# Nanobody variants against an RNA polymerase sigma-70 region 2 domain-containing protein from Rossellomorea

Target sequence: MIFADMESIMRKIYKYCLSLTKSACQAEDLVQETMLKAYNVKSCEPGRILTISFLYTTAKNLFIDEKRRRVTGSVLKCKLLISQRKG

Starting nanobody (VHH), numbered sequentially along the chain: QVQLVESGGGLVQAGGSLRLSCAASGFTFSTISLYWYRQAPGKEREWVAAIFYRGGPPEYADSVKGRFTISRDNAKNTVYLQMNSLKPEDTAVYYCYVFRSISYWGQGTQVTVSA

Structure prediction before any mutation:
Amino acid sequence: MIFADMESIMRKIYKYCLSLTKSACQAEDLVQETMLKAYNVKSCEPGRILTISFLYTTAKNLFIDEKRRRVTGSVLKCKLLISQRKG
Amino acid sequence: QVQLVESGGGLVQAGGSLRLSCAASGFTFSTISLYWYRQAPGKEREWVAAIFYRGGPPEYADSVKGRFTISRDNAKNTVYLQMNSLKPEDTAVYYCYVFRSISYWGQGTQVTVSA
């Protein structure tokens, strides 16, 4: 089982993503991308234990990668959300 | 105002099929990813499938790959879990789950697969 205390884990990851992105919209997206990556890793490595530390590292790396894409003109994940206020 | 409501559970013989629904209200539905979880008696809740807001392939637990299909209908604000080739070990309460800034769980729907 990936996470027995899903609510606590998701809240912690959201707070961390909010500290990185400074945007509620982007933080919510980053949480969803982080969890997508985590489930994909678990699916490929069934004996893998997904820790909170792994999730923090995953979120940080995804955030850094997204910043690089935005700087280099890559497709922006939040483009559909540009009309929303930062929040 | 925010609700997740599962439906479609029931009793079915092994080898049979069921389709679960999760109606999500109070969200901007196109912006949410949705997860199916299940909990068998005496066991911890386990992930079953995920469908993501930005599209792309859904993800499945190994125990259900090839048998279960998750899909979404944005016009109806509903996510479906089509469960085929059901086995007794699929017996559980099935929950839908959404996270935005906080967690949202449905109340669950019972699926019972008899041998």
């Amino acid at each position: 089982m990936i996470f027995a205390d899903m609510e606590s884990i998701m809240r912690k990851i959201y707070k961390y993503c909010l500290s990185l992105t400074k945007s509620a919209c982007q933080a919510e997206d980053l949480v969803q991308e982080t969890m997508l990556k985590a489930y994909n890793v678990k699916s490929c490595e069934p004996g893998r234990i997904l820790t909170i530390s792994f999730l923090y590292t995953t979120a940080k790396n995804l955030f850094i990668d997204e910043k690089r894409r935005r700087v280099t003109g890559s497709v922006l994940k939040c483009k559909l959300l540009i009309s929303q206020r930062k929040g | 105002q925010v609700q997740l409501v599962e439906s479609g559970g029931g009793l079915v013989q092994a080898g049979g099929s069921l389709r679960l629904s999760c109606a999500a209200s109070g969200f901007t539905f196109s912006t949410i990813s949705l997860y199916w979880y299940r909990q068998a008696p005496g066991k911890e809740r386990e992930w079953v499938a995920a469908i993501f807001y930005r599209g792309g392939p859904p993800e499945y637990a190994d125990s259900v790959k090839g048998r279960f299909t998750i899909s979404r209908d944005n016009a109806k604000n509903t996510v479906y879990l089509q469960m085929n080739s059901l086995k007794p070990e699929d017996t559980a309460v099935y929950y839908c789950y959404v996270f935005r800034s906080i967690s949202y769980w449905g109340q669950g729907t019972q699926v019972t697969v008899s041998a």

All structures and binding effects described here were predicted by computation, and none was measured experimentally.

## The CDR loops along the target's E28 to L36 stretch

The F52->I variant, in CDR2, was inferior to the starting design by the score. F52 had rested against the target's L36, whereas the isoleucine variant could not be placed on the target with confidence. The broad aromatic ring may have provided support that a smaller, branched side chain could not.

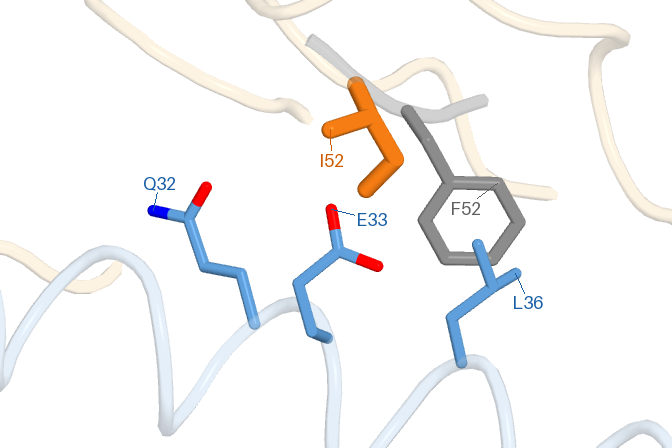
F52->I near target residues Q32, E33 and L36, with the old side chain in gray, the new one in orange and the target in blue. These views use one predicted model apiece and draw its polar contacts as dashes; the text goes by what most predictions agree on, which may be fewer bonds.

With I32->T in CDR1, computed binding went up, and this variant became the working design. Both side chains only grazed the target's Q32, so local contacts did not explain the gain. The binder did shift: its Y35 and W47 left the target's Y39, Y35 met the target's F3, and its Y53 and R54 settled against the target's L36.

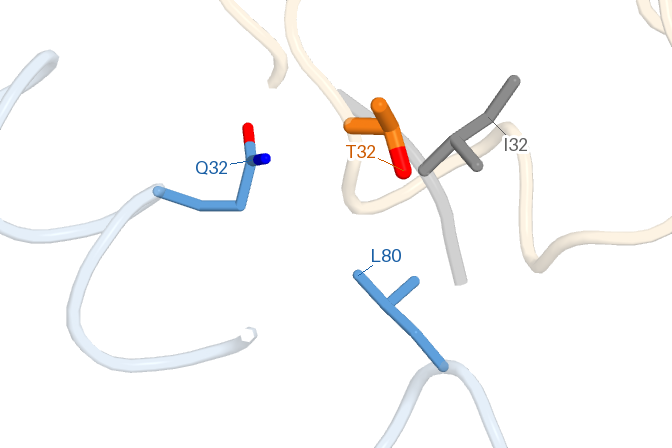
I32->T with target residues Q32 and L80.

The CDR3 substitution R100->I lowered computed binding. Arginine had formed salt bridges with the target's E28 and D29, while isoleucine kept only the packing against E28. The binder also moved, and its Y35 and Y37 lost interactions with the target's F3. An uncharged side chain seemed poorly suited to this acidic patch.

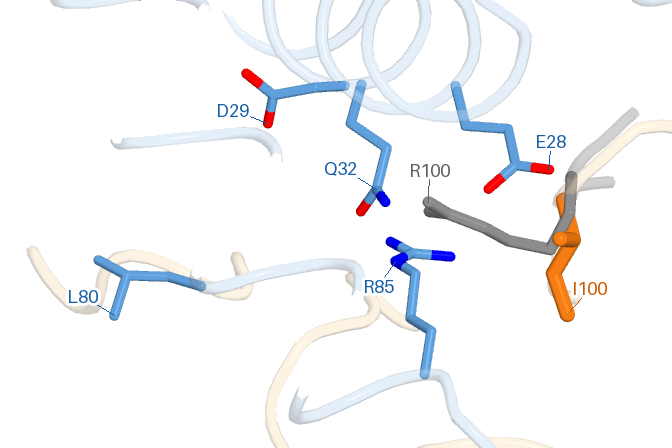
R100->I with target residues including E28, D29 and Q32.

P57->L/S101->G proved superior by the score, and both substitutions entered the working design. Position 57, in CDR2, had no consistent target contact before or after. In CDR3, serine had packed against the target's Y14 and E28, which glycine only brushed. The binder's E59 gained a hydrogen bond to the target's S43. Replacing proline and introducing glycine can each loosen a backbone, but neither substitution could be credited individually.

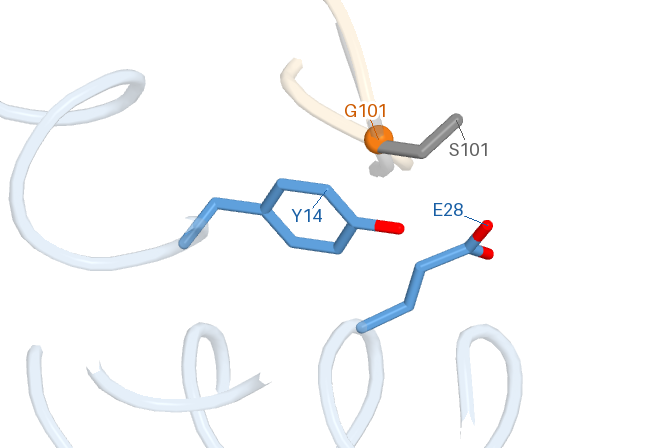
S101->G with target residues Y14 and E28.

Computed binding fell sharply with T31->H/S33->P in CDR1. Histidine, like threonine, made only marginal contact. Proline packed against the target's Q32 but lost the backbone hydrogen bond that S33 had made to it, plausibly because proline has no amide hydrogen to donate. The binder shifted, and its R100 lost the salt bridge to the target's D29. The effects of the two substitutions could not be separated.

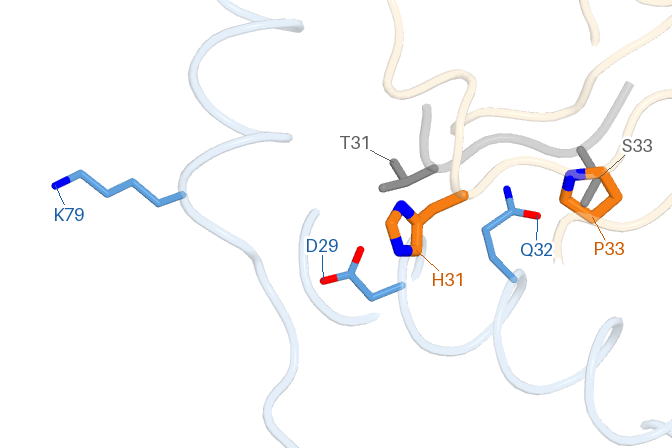
T31->H/S33->P with target residues D29, Q32 and K79.

Y53->F, in CDR2, raised computed binding and was carried forward. Phenylalanine preserved the packing against the target's Q32, E33 and L36 while giving up tyrosine's hydrogen bond to E33. The ring therefore appeared to be the useful part, although the contacts did not show why removing the hydroxyl helped.

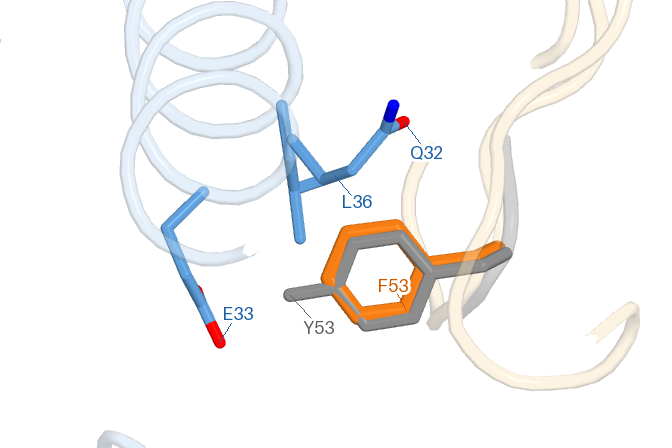
Y53->F with target residues Q32, E33 and L36.

The score placed T32->H below the working design. Threonine by now packed against the target's Q32, and histidine did the same, leaving no lost contact to account for the decline. Since threonine had also outperformed isoleucine, this CDR1 position may prefer a compact side chain.

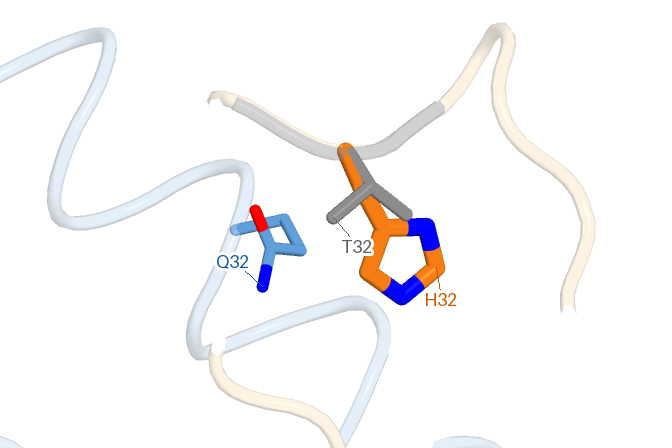
T32->H with target residue Q32.

## The target's N-terminal helix and acidic patch

Y35->M/R100->Y was far inferior by the score. In CDR1, Y35 had packed against the target's F3 and M6, whereas methionine only skimmed the target's Y39. Tyrosine at position 100 lay against the target's E28 but could not reproduce the salt bridges to E28 and D29. The binder changed position, and its framework residues Y37 and W47 lost contact with the target's F3. Two separate patches were disturbed together, so either substitution could have been responsible.

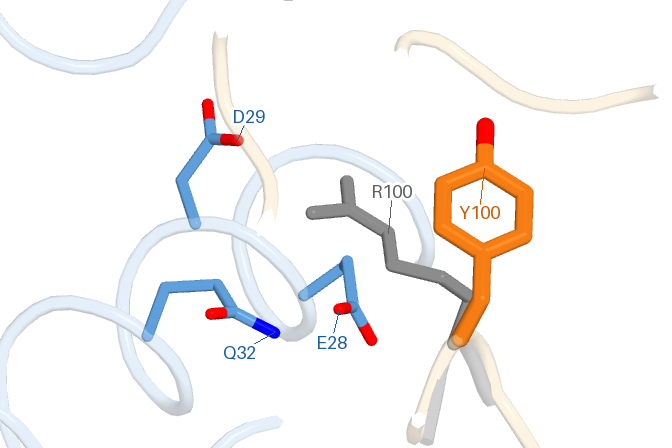
R100->Y with target residues E28, D29 and Q32.

Computed binding went down with F99->Y in CDR3. Phenylalanine had sat among the target's M10, R11, Y14 and V31. Tyrosine retained most of this packing and the backbone hydrogen bond to the target's Q32, but no longer packed against V31. The added hydroxyl probably fitted poorly in this largely nonpolar site.

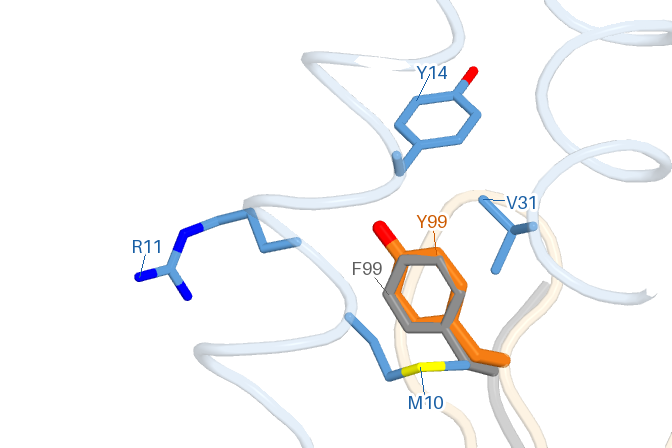
F99->Y with target residues M10, R11, Y14 and V31.

R100->K produced a large drop in computed binding. Lysine kept the salt bridge to the target's E28, but lost the one to D29 and the packing against Q32. As the binder shifted, its G101 gained a backbone hydrogen bond to E28, while its Y35 and Y37 came away from the target's F3. Positive charge alone was evidently insufficient. Arginine's longer reach and broad guanidinium group may have been needed to span both acidic residues.

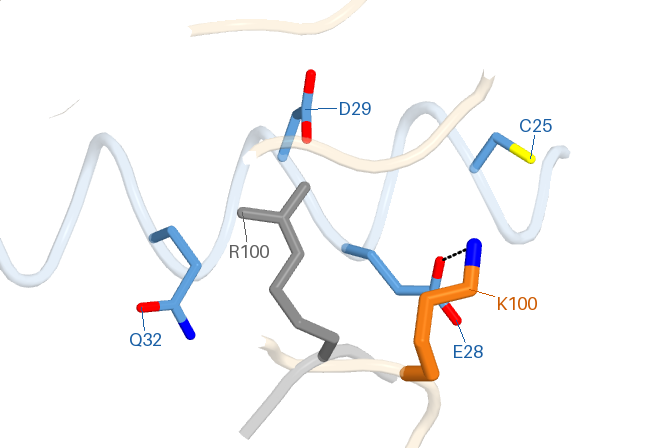
R100->K with target residues C25, E28, D29 and Q32.

T31->R left computed binding essentially unchanged and was not retained. Threonine had made only glancing contact with the target's Q32, and arginine formed a salt bridge with the target's D29. An ion pair at the edge of an interface can contribute little, because water competes for both charges, and that may have applied here.

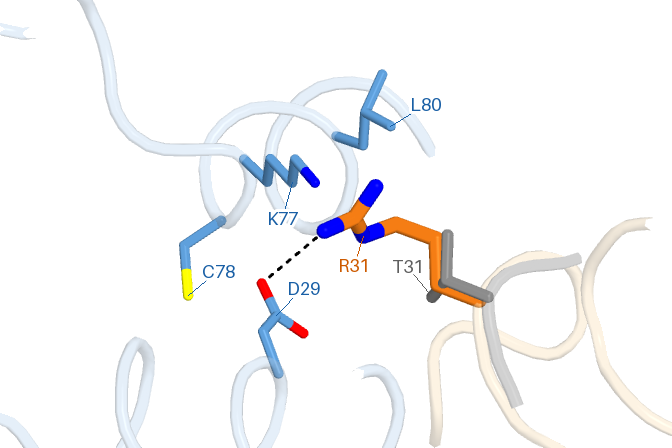
T31->R with target residues D29, K77, C78 and L80.

By the score, the CDR3 variant Y97->L/G101->A was markedly inferior. Y97 had packed against the target's M6, and leucine found no lasting contact. Alanine packed against the target's Y14 and E28 more closely than glycine had, much as the original serine did. The lost aromatic contact, a backbone preference for glycine, or both could have caused the decline.

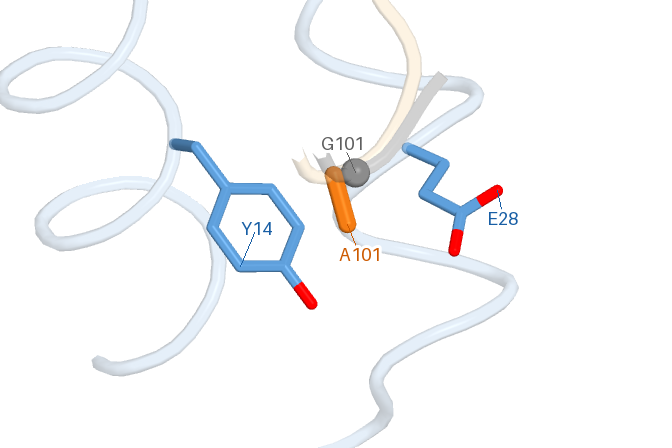
G101->A with target residues Y14 and E28.

## The CDR2 flank and the target's M6 and Q32 surfaces

Computed binding rose with P58->T, which joined the working design. Neither residue at this CDR2 position made sustained contact with the target. Nearby, however, the binder's F52 gained packing against the target's M35, and its L57 against the target's Y39 and N40. The benefit seemed indirect: removing proline's backbone constraint may have let the loop lie closer to the target's helix.

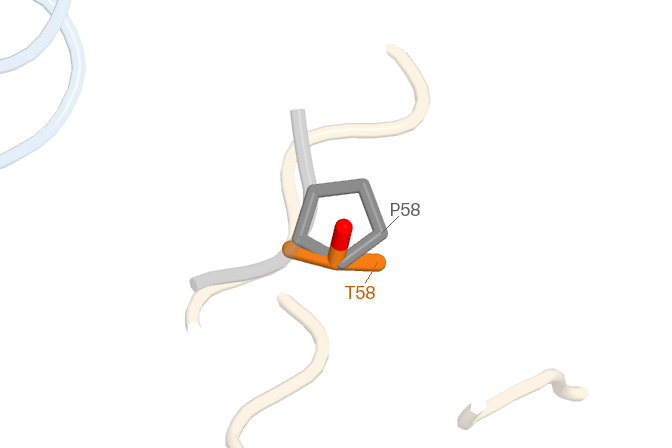
P58->T, with no target residue close enough to be drawn.

Y97->N was inferior to the working design by the score. Like leucine before it, asparagine failed to maintain tyrosine's packing against the target's M6. The binder's Y35, Y37 and A50 also lost interactions with the target's F3. New contacts, from binder Y35 to target M10 and from binder S103 to target E7, did not compensate. A large ring at position 97 appeared to help seat this face of the nanobody.

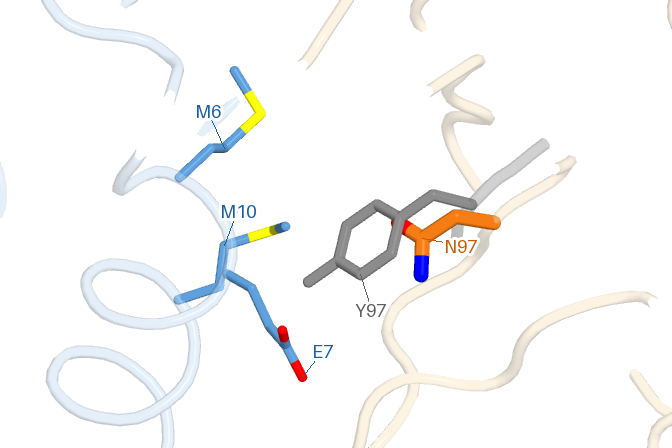
Y97->N with target residues M6, E7 and M10.

F53->H was about level with the working design by the score, so phenylalanine stayed. Histidine packed against the same target residues, Q32, E33 and L36, and restored a hydrogen bond to E33. The binder's T31 also met the target's K77. As with tyrosine, the hydrogen bond brought no net advantage, suggesting that ring packing was this position's main role.

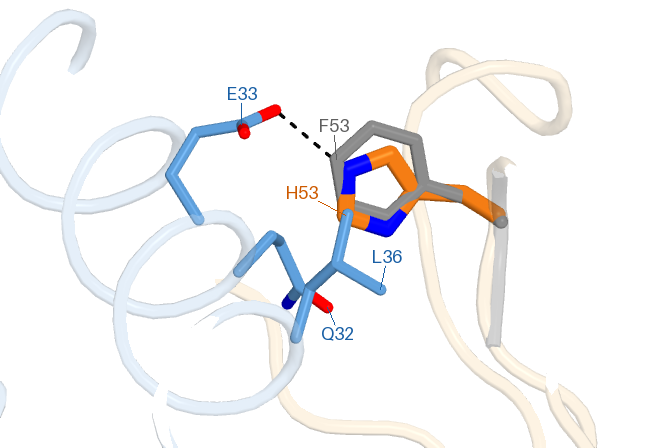
F53->H with target residues Q32, E33 and L36.

Computed binding held roughly steady with S33->D, and serine was kept. Aspartate preserved the backbone hydrogen bond to the target's Q32 and added packing against it, while the binder's neighboring T32 lost its own packing there. Together with the earlier proline-containing variant, this suggested that the backbone interaction mattered more than the side chain.

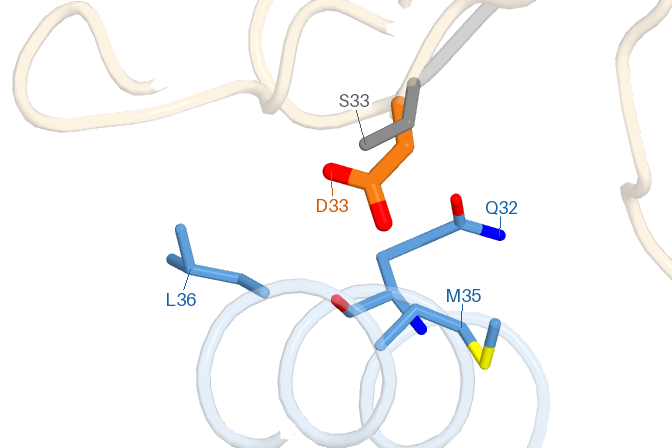
S33->D with target residues Q32, M35 and L36.

With R100->E, computed binding went down. The salt bridges to the target's E28 and D29 were replaced by a negative charge close to E28, where repulsion would be expected. The binder's F99 also lost its packing against the target's R11. Lysine had caused a larger drop despite its complementary charge, so charge alone could not explain the results at this position.

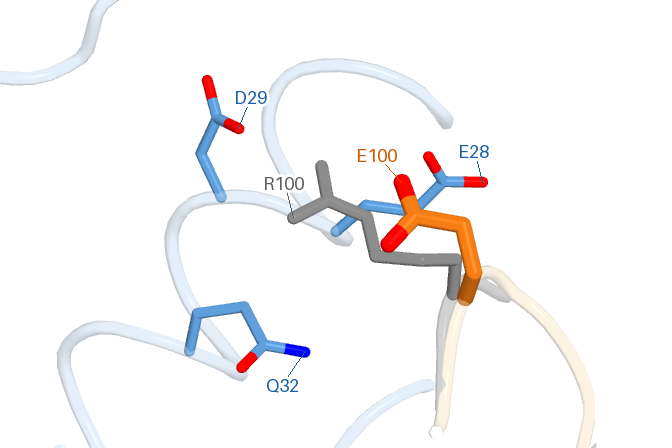
R100->E with target residues E28, D29 and Q32.

## The complete interface

The best design overall carried I32->T/Y53->F/P57->L/P58->T/S101->G. It was far superior to the starting nanobody by the score, and its interface was predicted with confidence.

Final sequence: QVQLVESGGGLVQAGGSLRLSCAASGFTFSTTSLYWYRQAPGKEREWVAAIFFRGGLTEYADSVKGRFTISRDNAKNTVYLQMNSLKPEDTAVYYCYVFRGISYWGQGTQVTVSA

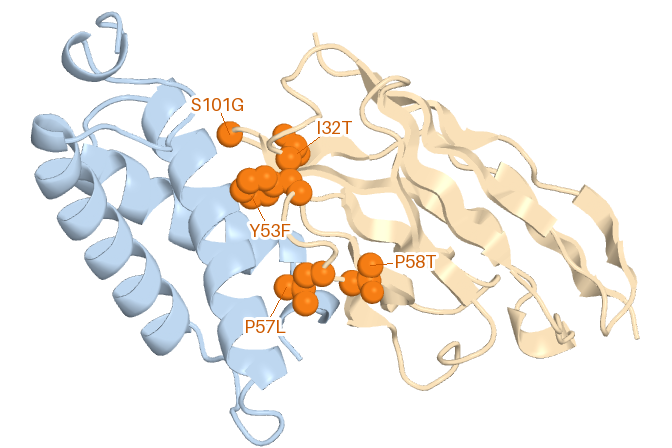
The whole final complex, with the target in pale blue, the binder in pale orange and the side chains that differ from the start as orange spheres.

The predictions favored an aromatic surface over the target's N-terminal region. The binder's Y35, Y37 and W47 gathered around target F3, its Y97 covered target M6, and its W105 hydrogen-bonded to target E7. Of these, only Y97 was substituted alone, but lost F3 contacts accompanied several declines. The site formed by the target's M10, R11, Y14 and V31 preferred phenylalanine to tyrosine at binder position 99.

Along the target's Q32 to N40 stretch, the predictions favored an aromatic ring at binder position 52, phenylalanine or histidine at 53, a compact threonine at 32, and a residue at 33 that preserved the backbone hydrogen bond to Q32. The target's acidic E28 and D29 called specifically for arginine at binder position 100. Threonine was preferred to proline at 58, while L57 and G101 were supported only as a pair.

The predictions argued against replacing the binder's R100, even with lysine, and against trading its rings at 52 or 97 for smaller side chains. Proline at 33 and methionine at 35 were suspect, though each was tested only alongside another substitution. Extra polar contacts from binder positions 31 and 53 gave no computed gain, whereas the variants that went forward preserved the central packing and the binder's R100.